Redesigning a nanobody against a phage portal protein

The target is a phage portal protein from Burkholderiaceae, and the sequence used here may be a single domain of it. The binding site spans several strands, neighbouring loops and one face of a helix.

Target sequence: MSAHAYIQWADVPQQLIDTSRQHVDEITEAQIVAFDGCPISGQLFQGSAEYVPHPADIKSLQVEYSFPRAVELRHALVDWFWYHGIHFMVVM

The binder is a nanobody of 123 residues, with three binding loops called CDR1, CDR2 and CDR3.

Starting sequence: EVQLVESGGGLVQAGGSLRLFCAASGFTFSRSDMAWLRQAPGKRREWVATIRSNGYTAYADSVKDRFTISRDNAKNTVSLQMNSLKPEDTAIYFCARGLVLGDLEDDEDYAYWGQGTQVTVSS

Structure prediction before any mutation:
């Protein structure tokens, strides 16, 4: 069973957003985001359908990561979140 | 339209070396995570090594320190240098393109394109 980690776009410091690289994956059509210093890319997606915040649309956006099984990569991802003060939730 | 064509397989004695090549086309290679997987007769396909678009590499424990994955974004190629080969390395080796939401350590995290290349290690 694969675990996923979720962060809120609104929790990402603006400097990291400003230097982020985004594209649409040619095979899956997922919107991909890569942040400076983050060891893996994640999928940017609109979170709960219950809320679509208009002036804070970015607050409803989330980034989903496949939580790595490789210990070194998983630790690097968690360290990156911690270093930048980004709250994350792991769902199994 | 997505094509991955593996080459460089062959017969080698234990302790020997081989280098595999994968030519990729039909997608933006420089943005893609790439990997080698292998399948021995009667076994499930297993992950061997990954090279992410940012250059980060990871290896299965069974091949760590013996195999080296590399990429050439100018030529759209992935390579696997295999040293100190063992009979248990005998398999068909597949080049694969990773899925974004995979942890890239299972075959379900990859798309497979092409027929693979046979590596046979004799004792």

Residues are numbered sequentially along each chain, not by an antibody scheme. All structures and binding outcomes here are computed predictions, not measurements. Each trial alters the parent sequence, meaning the best design so far, and is compared with it.

Trial 1. Carrying Glu105 to Asp in CDR3, the binder forms a complex predicted to be less stable than the parent's. Glu105 rests against target Ala70 and hydrogen bonds to its backbone. Aspartate keeps the charge but is one carbon shorter, so it may not reach. The variant has no reliable bound structure in which to check this.

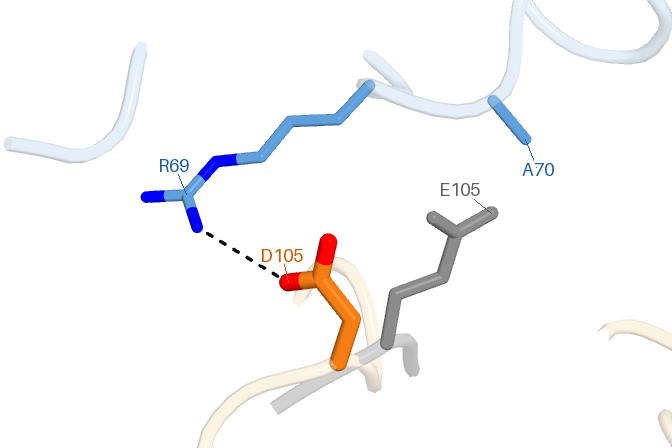
Glu105 to Asp, with the old side chain in gray, the new one in orange, and target Arg69 and Ala70 in blue. Each close-up shows one of several predicted models, with close polar atoms joined by dashes; a bond that most other predictions lack is treated as absent in the text.

Trial 2. With Asn54 to Ser and Ala58 to Thr in CDR2, the binder is predicted to hold the target far more firmly. Asn54 only grazes target Cys38 and Pro39, whereas Ser54 nestles against Pro39 and hydrogen bonds to its backbone. Ala58 has no lasting contact, but Thr58 reaches target Leu73. Between them, binder Tyr56 gains contact with target Ala76 and a hydrogen bond to the Glu72 backbone. The whole loop seems to sit better, though neither change can be credited alone. Both enter the parent sequence.

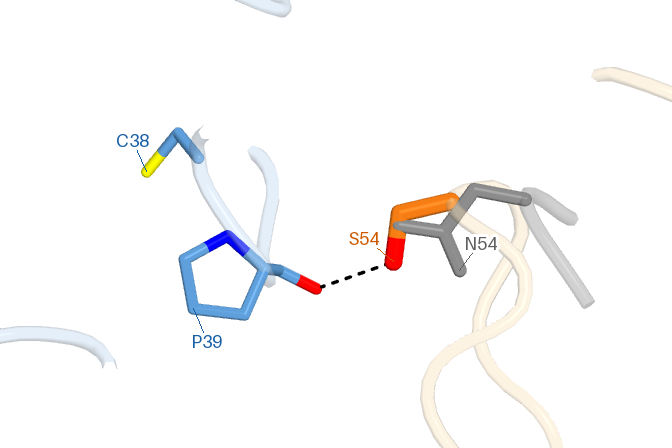
Asn54 to Ser beside target Cys38 and Pro39.

Trial 3. For predicted binding, Arg97 to Glu in CDR3 is highly detrimental. Arg97 forms a salt bridge with target Asp25 and leans on Ile27. The variant cannot be placed reliably, plausibly because the change turns attraction to Asp25 into repulsion.

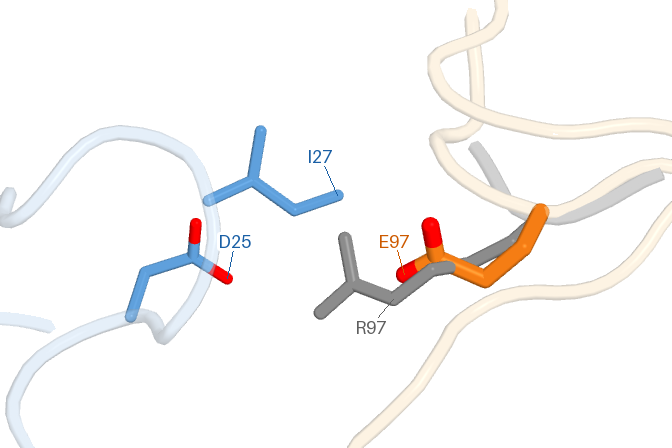
Arg97 to Glu, overlaid on the parent's pose, with target Asp25 and Ile27.

Trial 4. In silico, Ser54 to Asn with Tyr56 to Phe should lower affinity sharply. Asn54 keeps the hydrogen bond to target Pro39 but loses the close packing. Phe56 still touches target Glu72 and Leu73, but leaves Pro39 and Ala76 and no longer bonds to the Glu72 backbone, presumably for lack of a hydroxyl. Binder Thr58 and Glu105 also lose contacts.

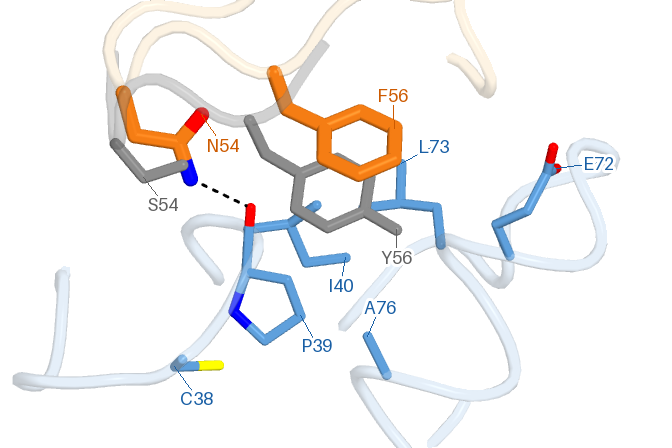
Tyr56 to Phe and Ser54 to Asn, near target Pro39, Glu72, Leu73 and Ala76.

Trial 5. Carrying Arg52 to Lys in CDR2, the modelled complex appears far less stable than the parent's. Arg52 lies against target Ile40, and lysine keeps that contact and the positive charge while adding Leu73. The contacts do not explain so large a drop.

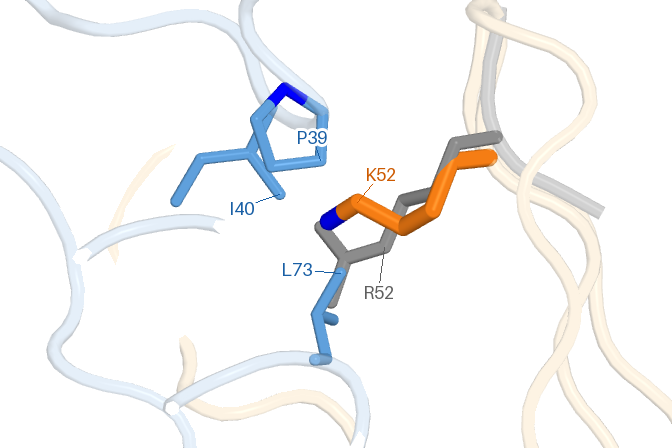
Arg52 to Lys, with target Pro39, Ile40 and Leu73.

Trial 6. With Arg52 to Glu and Arg97 to Ile, the binder is expected to hold the target much less firmly. No dependable bound structure emerges. Glutamate would put a negative charge beside hydrophobic target Ile40, and isoleucine cannot maintain the salt bridge to target Asp25, so either could contribute.

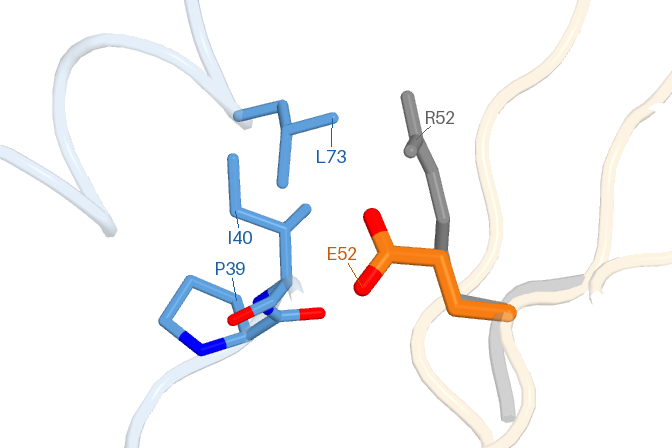
Arg52 to Glu, overlaid on the parent's pose, with target Pro39, Ile40 and Leu73.

Trial 7. For binding, Arg52 to Tyr is predicted to be beneficial. Tyrosine covers both target Ile40 and Leu73, where the parent's arginine covers only Ile40. Lysine reaches both too, so the advantage probably lies in the kind of surface offered: a broad, uncharged ring against two hydrophobic side chains. Elsewhere, binder Trp113 replaces Tyr112 against target Ile27, and binder Asp103 loses its backbone hydrogen bond to target Ser66. Tyr52 joins the parent sequence.

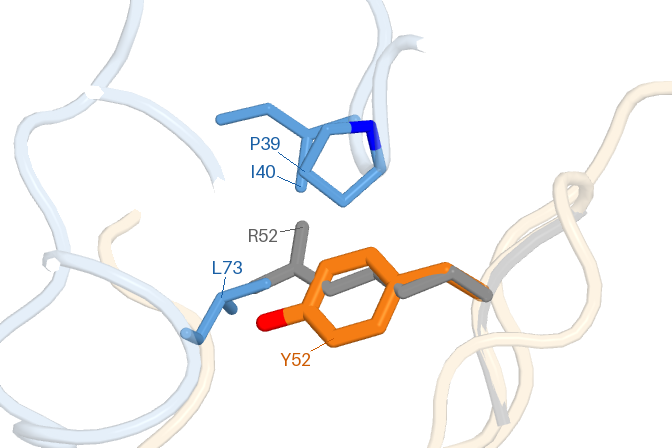
Arg52 to Tyr beside target Pro39, Ile40 and Leu73.

Trial 8. Arg31 to Asp in CDR1, together with Thr58 to Phe, is computed to lower affinity greatly. Asp31 keeps the contact with target His23 and adds a salt bridge to Arg21. Phe58 lies on target Ala70 and Glu72 instead of Leu73, and binder Tyr56 loses its bond to the Glu72 backbone. The bulky ring may unsettle CDR2, although the two changes cannot be separated.

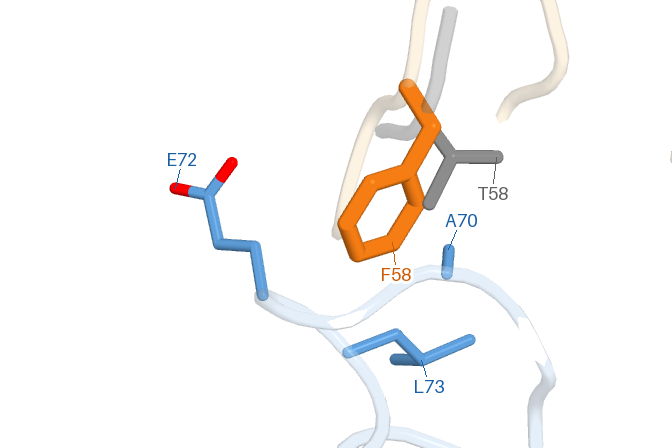
Thr58 to Phe, with target Ala70, Glu72 and Leu73.

Trial 9. Carrying Ser54 to Tyr and Arg97 to Met, the binder forms a much less stable predicted complex. Its position on the target is uncertain. A large ring may not fit where serine meets target Pro39, and methionine has no charge to offer target Asp25.

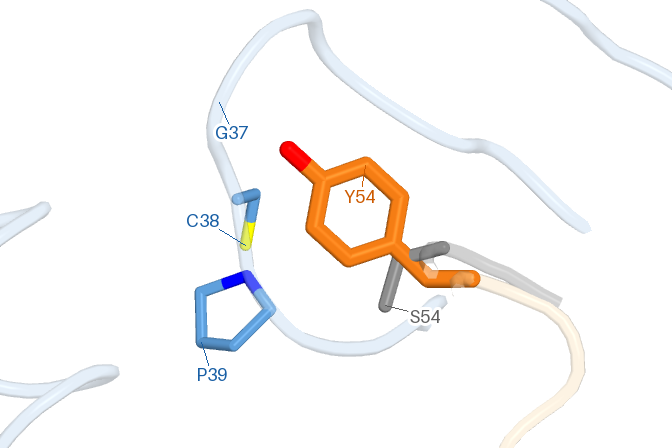
Ser54 to Tyr near target Gly37, Cys38 and Pro39.

Trial 10. With Tyr52 to Lys and Glu105 to Gln, the binder is predicted to hold the target less firmly. Lys52 touches target Ile40 and Leu73, as tyrosine does. Gln105 stays against target Arg69 but loses both the packing and the hydrogen bond at Ala70. The result fits lysine's earlier showing, though removing a negative charge beside Arg69 may also matter.

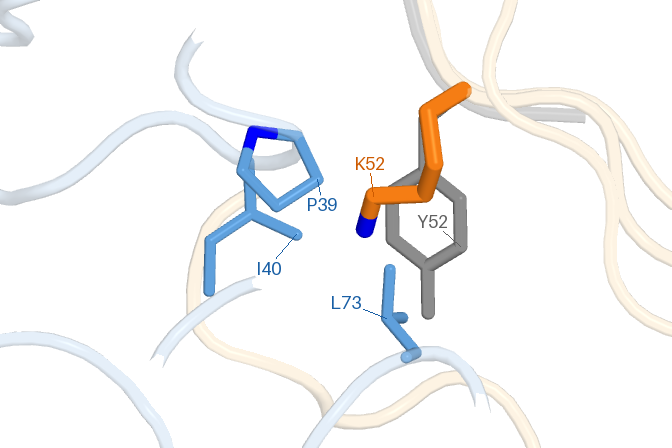
Tyr52 to Lys, with target Pro39, Ile40 and Leu73.

Trial 11. For modelled binding, Phe27 to Trp in CDR1 is detrimental. Either ring only brushes target Glu26. Binder Tyr112 takes over from Trp113 against target Ile27, but the contacts offer no clear cause for the loss.

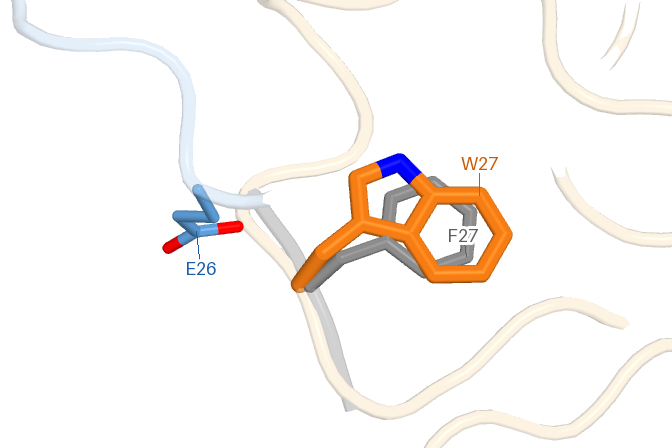
Binder Phe27 to Trp near target Glu26.

Trial 12. In silico, Arg31 to Leu should lower affinity. Leucine keeps the contact with target His23 and adds Arg21, while binder Ser53 gains a hydrogen bond to target Ser41. However, binder Tyr56 loses its bond to target Glu72, Thr58 leaves target Leu73, and Arg97 leaves target Ile27. These losses may outweigh the gains.

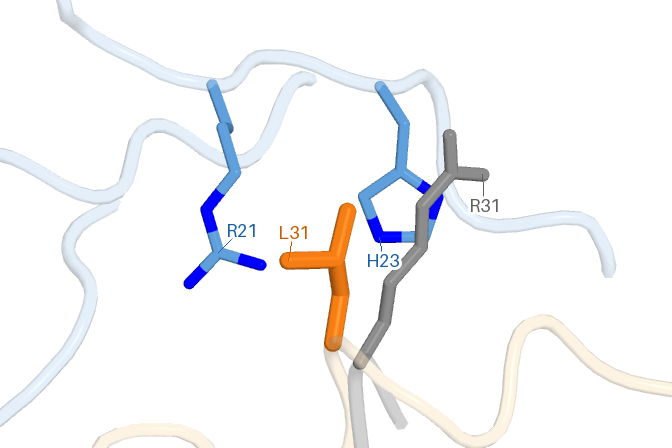
Arg31 to Leu, with target Arg21 and His23.

Trial 13. Carrying Arg31 to Asn and, in CDR3, Val100 to Ala, the modelled complex appears about as stable as the parent's. Asn31 meets target His23 as arginine does, and Ala100 touches target Asp25 where valine touches Ile32. Both positions seem to tolerate these smaller side chains, unless opposite effects cancel. The parent sequence stays as it is.

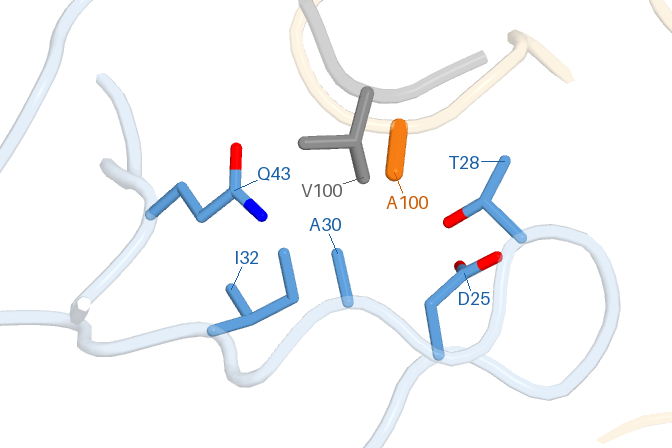
Val100 to Ala among target Asp25, Thr28, Ala30, Ile32 and Gln43.

Trial 14. With Tyr52 to Val and Arg97 to Ile, the binder is expected to hold the target less firmly. Val52 loses target Ile40 and only skims Pro39 and Leu73. Ile97 gives up the salt bridge to target Asp25 and hardly reaches Ile27. Both side chains are hydrophobic but seem too short for these positions. Binder Asp106 also loses its salt bridge with target Arg69.

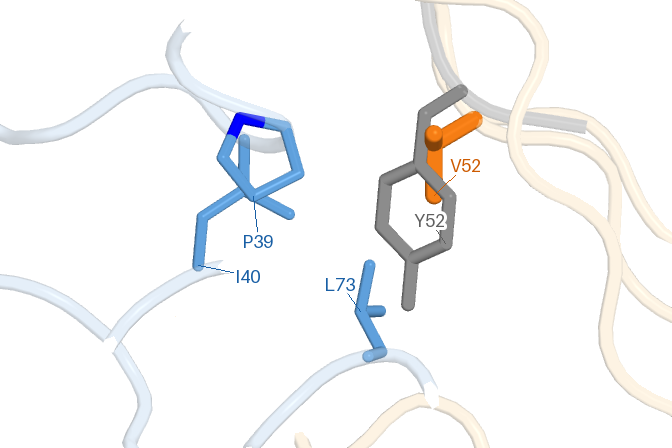
Tyr52 to Val near target Pro39, Ile40 and Leu73.

Trial 15. For predicted binding, Ser54 to Phe with Val100 to Leu is strongly detrimental. Leu100 preserves valine's contact with target Ile32. Phe54 abandons target Pro39 for Ile40 and Leu73, and binder Tyr52 loses its hold on Ile40. Binder Tyr56 also leaves Pro39 and bonds to the side chain of target Glu72 instead of its backbone. Crowding in CDR2 is a plausible cause, though neither change is tested alone.

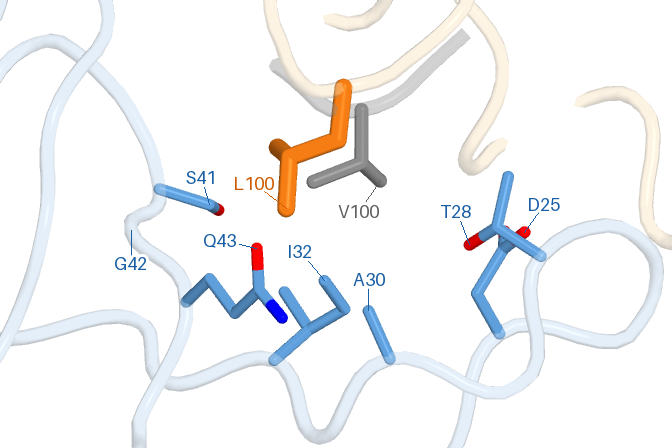
Val100 to Leu, with target residues including Asp25, Ile32 and Gln43.

Trial 16. In silico, Arg31 to Asn with Gly102 to Ser in CDR3 should raise affinity. Asn31 keeps the contact with target His23, and Ser102, like glycine, only grazes target Ser66. Binder Leu99 and Tyr112 settle against target Ile27 as Trp113 leaves it, while binder Glu105 loses its hydrogen bond to target Ala70. Serine is less flexible than glycine and might steady the loop, but the contacts at the changed positions do not explain the gain. Both changes are kept.

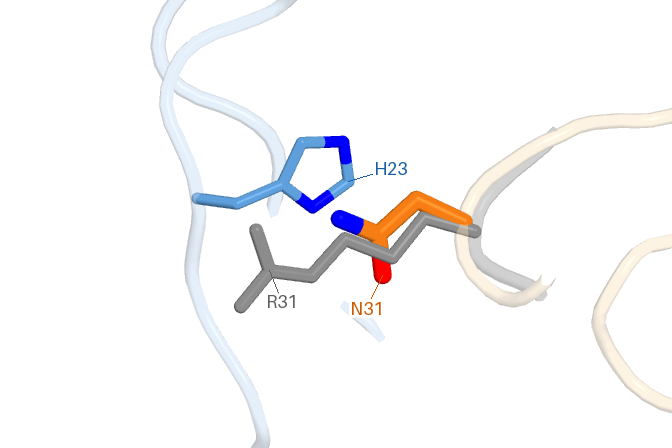
Arg31 to Asn beside target His23.

The best design overall is that of trial 16, which carries Arg31 to Asn, Arg52 to Tyr, Asn54 to Ser, Ala58 to Thr and Gly102 to Ser. It is predicted to bind far better than the starting sequence, and its interface is modelled with confidence.

Final sequence: EVQLVESGGGLVQAGGSLRLFCAASGFTFSNSDMAWLRQAPGKRREWVATIYSSGYTTYADSVKDRFTISRDNAKNTVSLQMNSLKPEDTAIYFCARGLVLSDLEDDEDYAYWGQGTQVTVSS

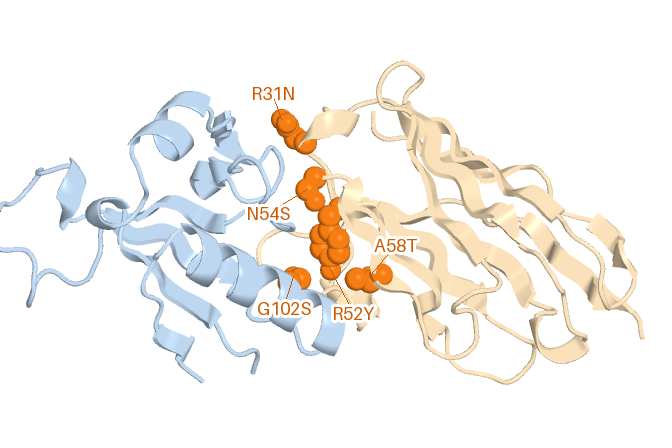
The final complex, with the target in pale blue, the binder in pale orange, and side chains that differ from the start as orange spheres.

The predictions favor a CDR2 that fits closely over the target's hydrophobic patch of Pro39, Ile40, Leu73 and Ala76. Binder Tyr52 and Tyr56 supply broad rings, Ser54 and Thr58 stay compact, and Ser54 and Tyr56 hydrogen bond to the target backbone.

In CDR3, they favor Arg97 opposite target Asp25. The best design also pairs binder Asp103 and Asp106 with target Arg69, and framework Lys64 with target Glu72, though no trial varies them. Further packing comes from Leu99 and Tyr112 on target Ile27, Val100 on target Ile32, and Leu101 on target Gln43 and Glu64. In CDR1, binder Thr28 hydrogen bonds to target Glu26, and Asn31 is favored in combination with CDR3's Ser102.

The predictions argue against binder Glu97, Lys52, Asp105, Trp27 and Leu31. On the weaker evidence of paired changes, they also discourage aromatic rings at 54 or 58, removing the Tyr56 hydroxyl, and uncharged replacements for Arg97. New contacts elsewhere do not appear to make up for disturbing the fit of CDR2.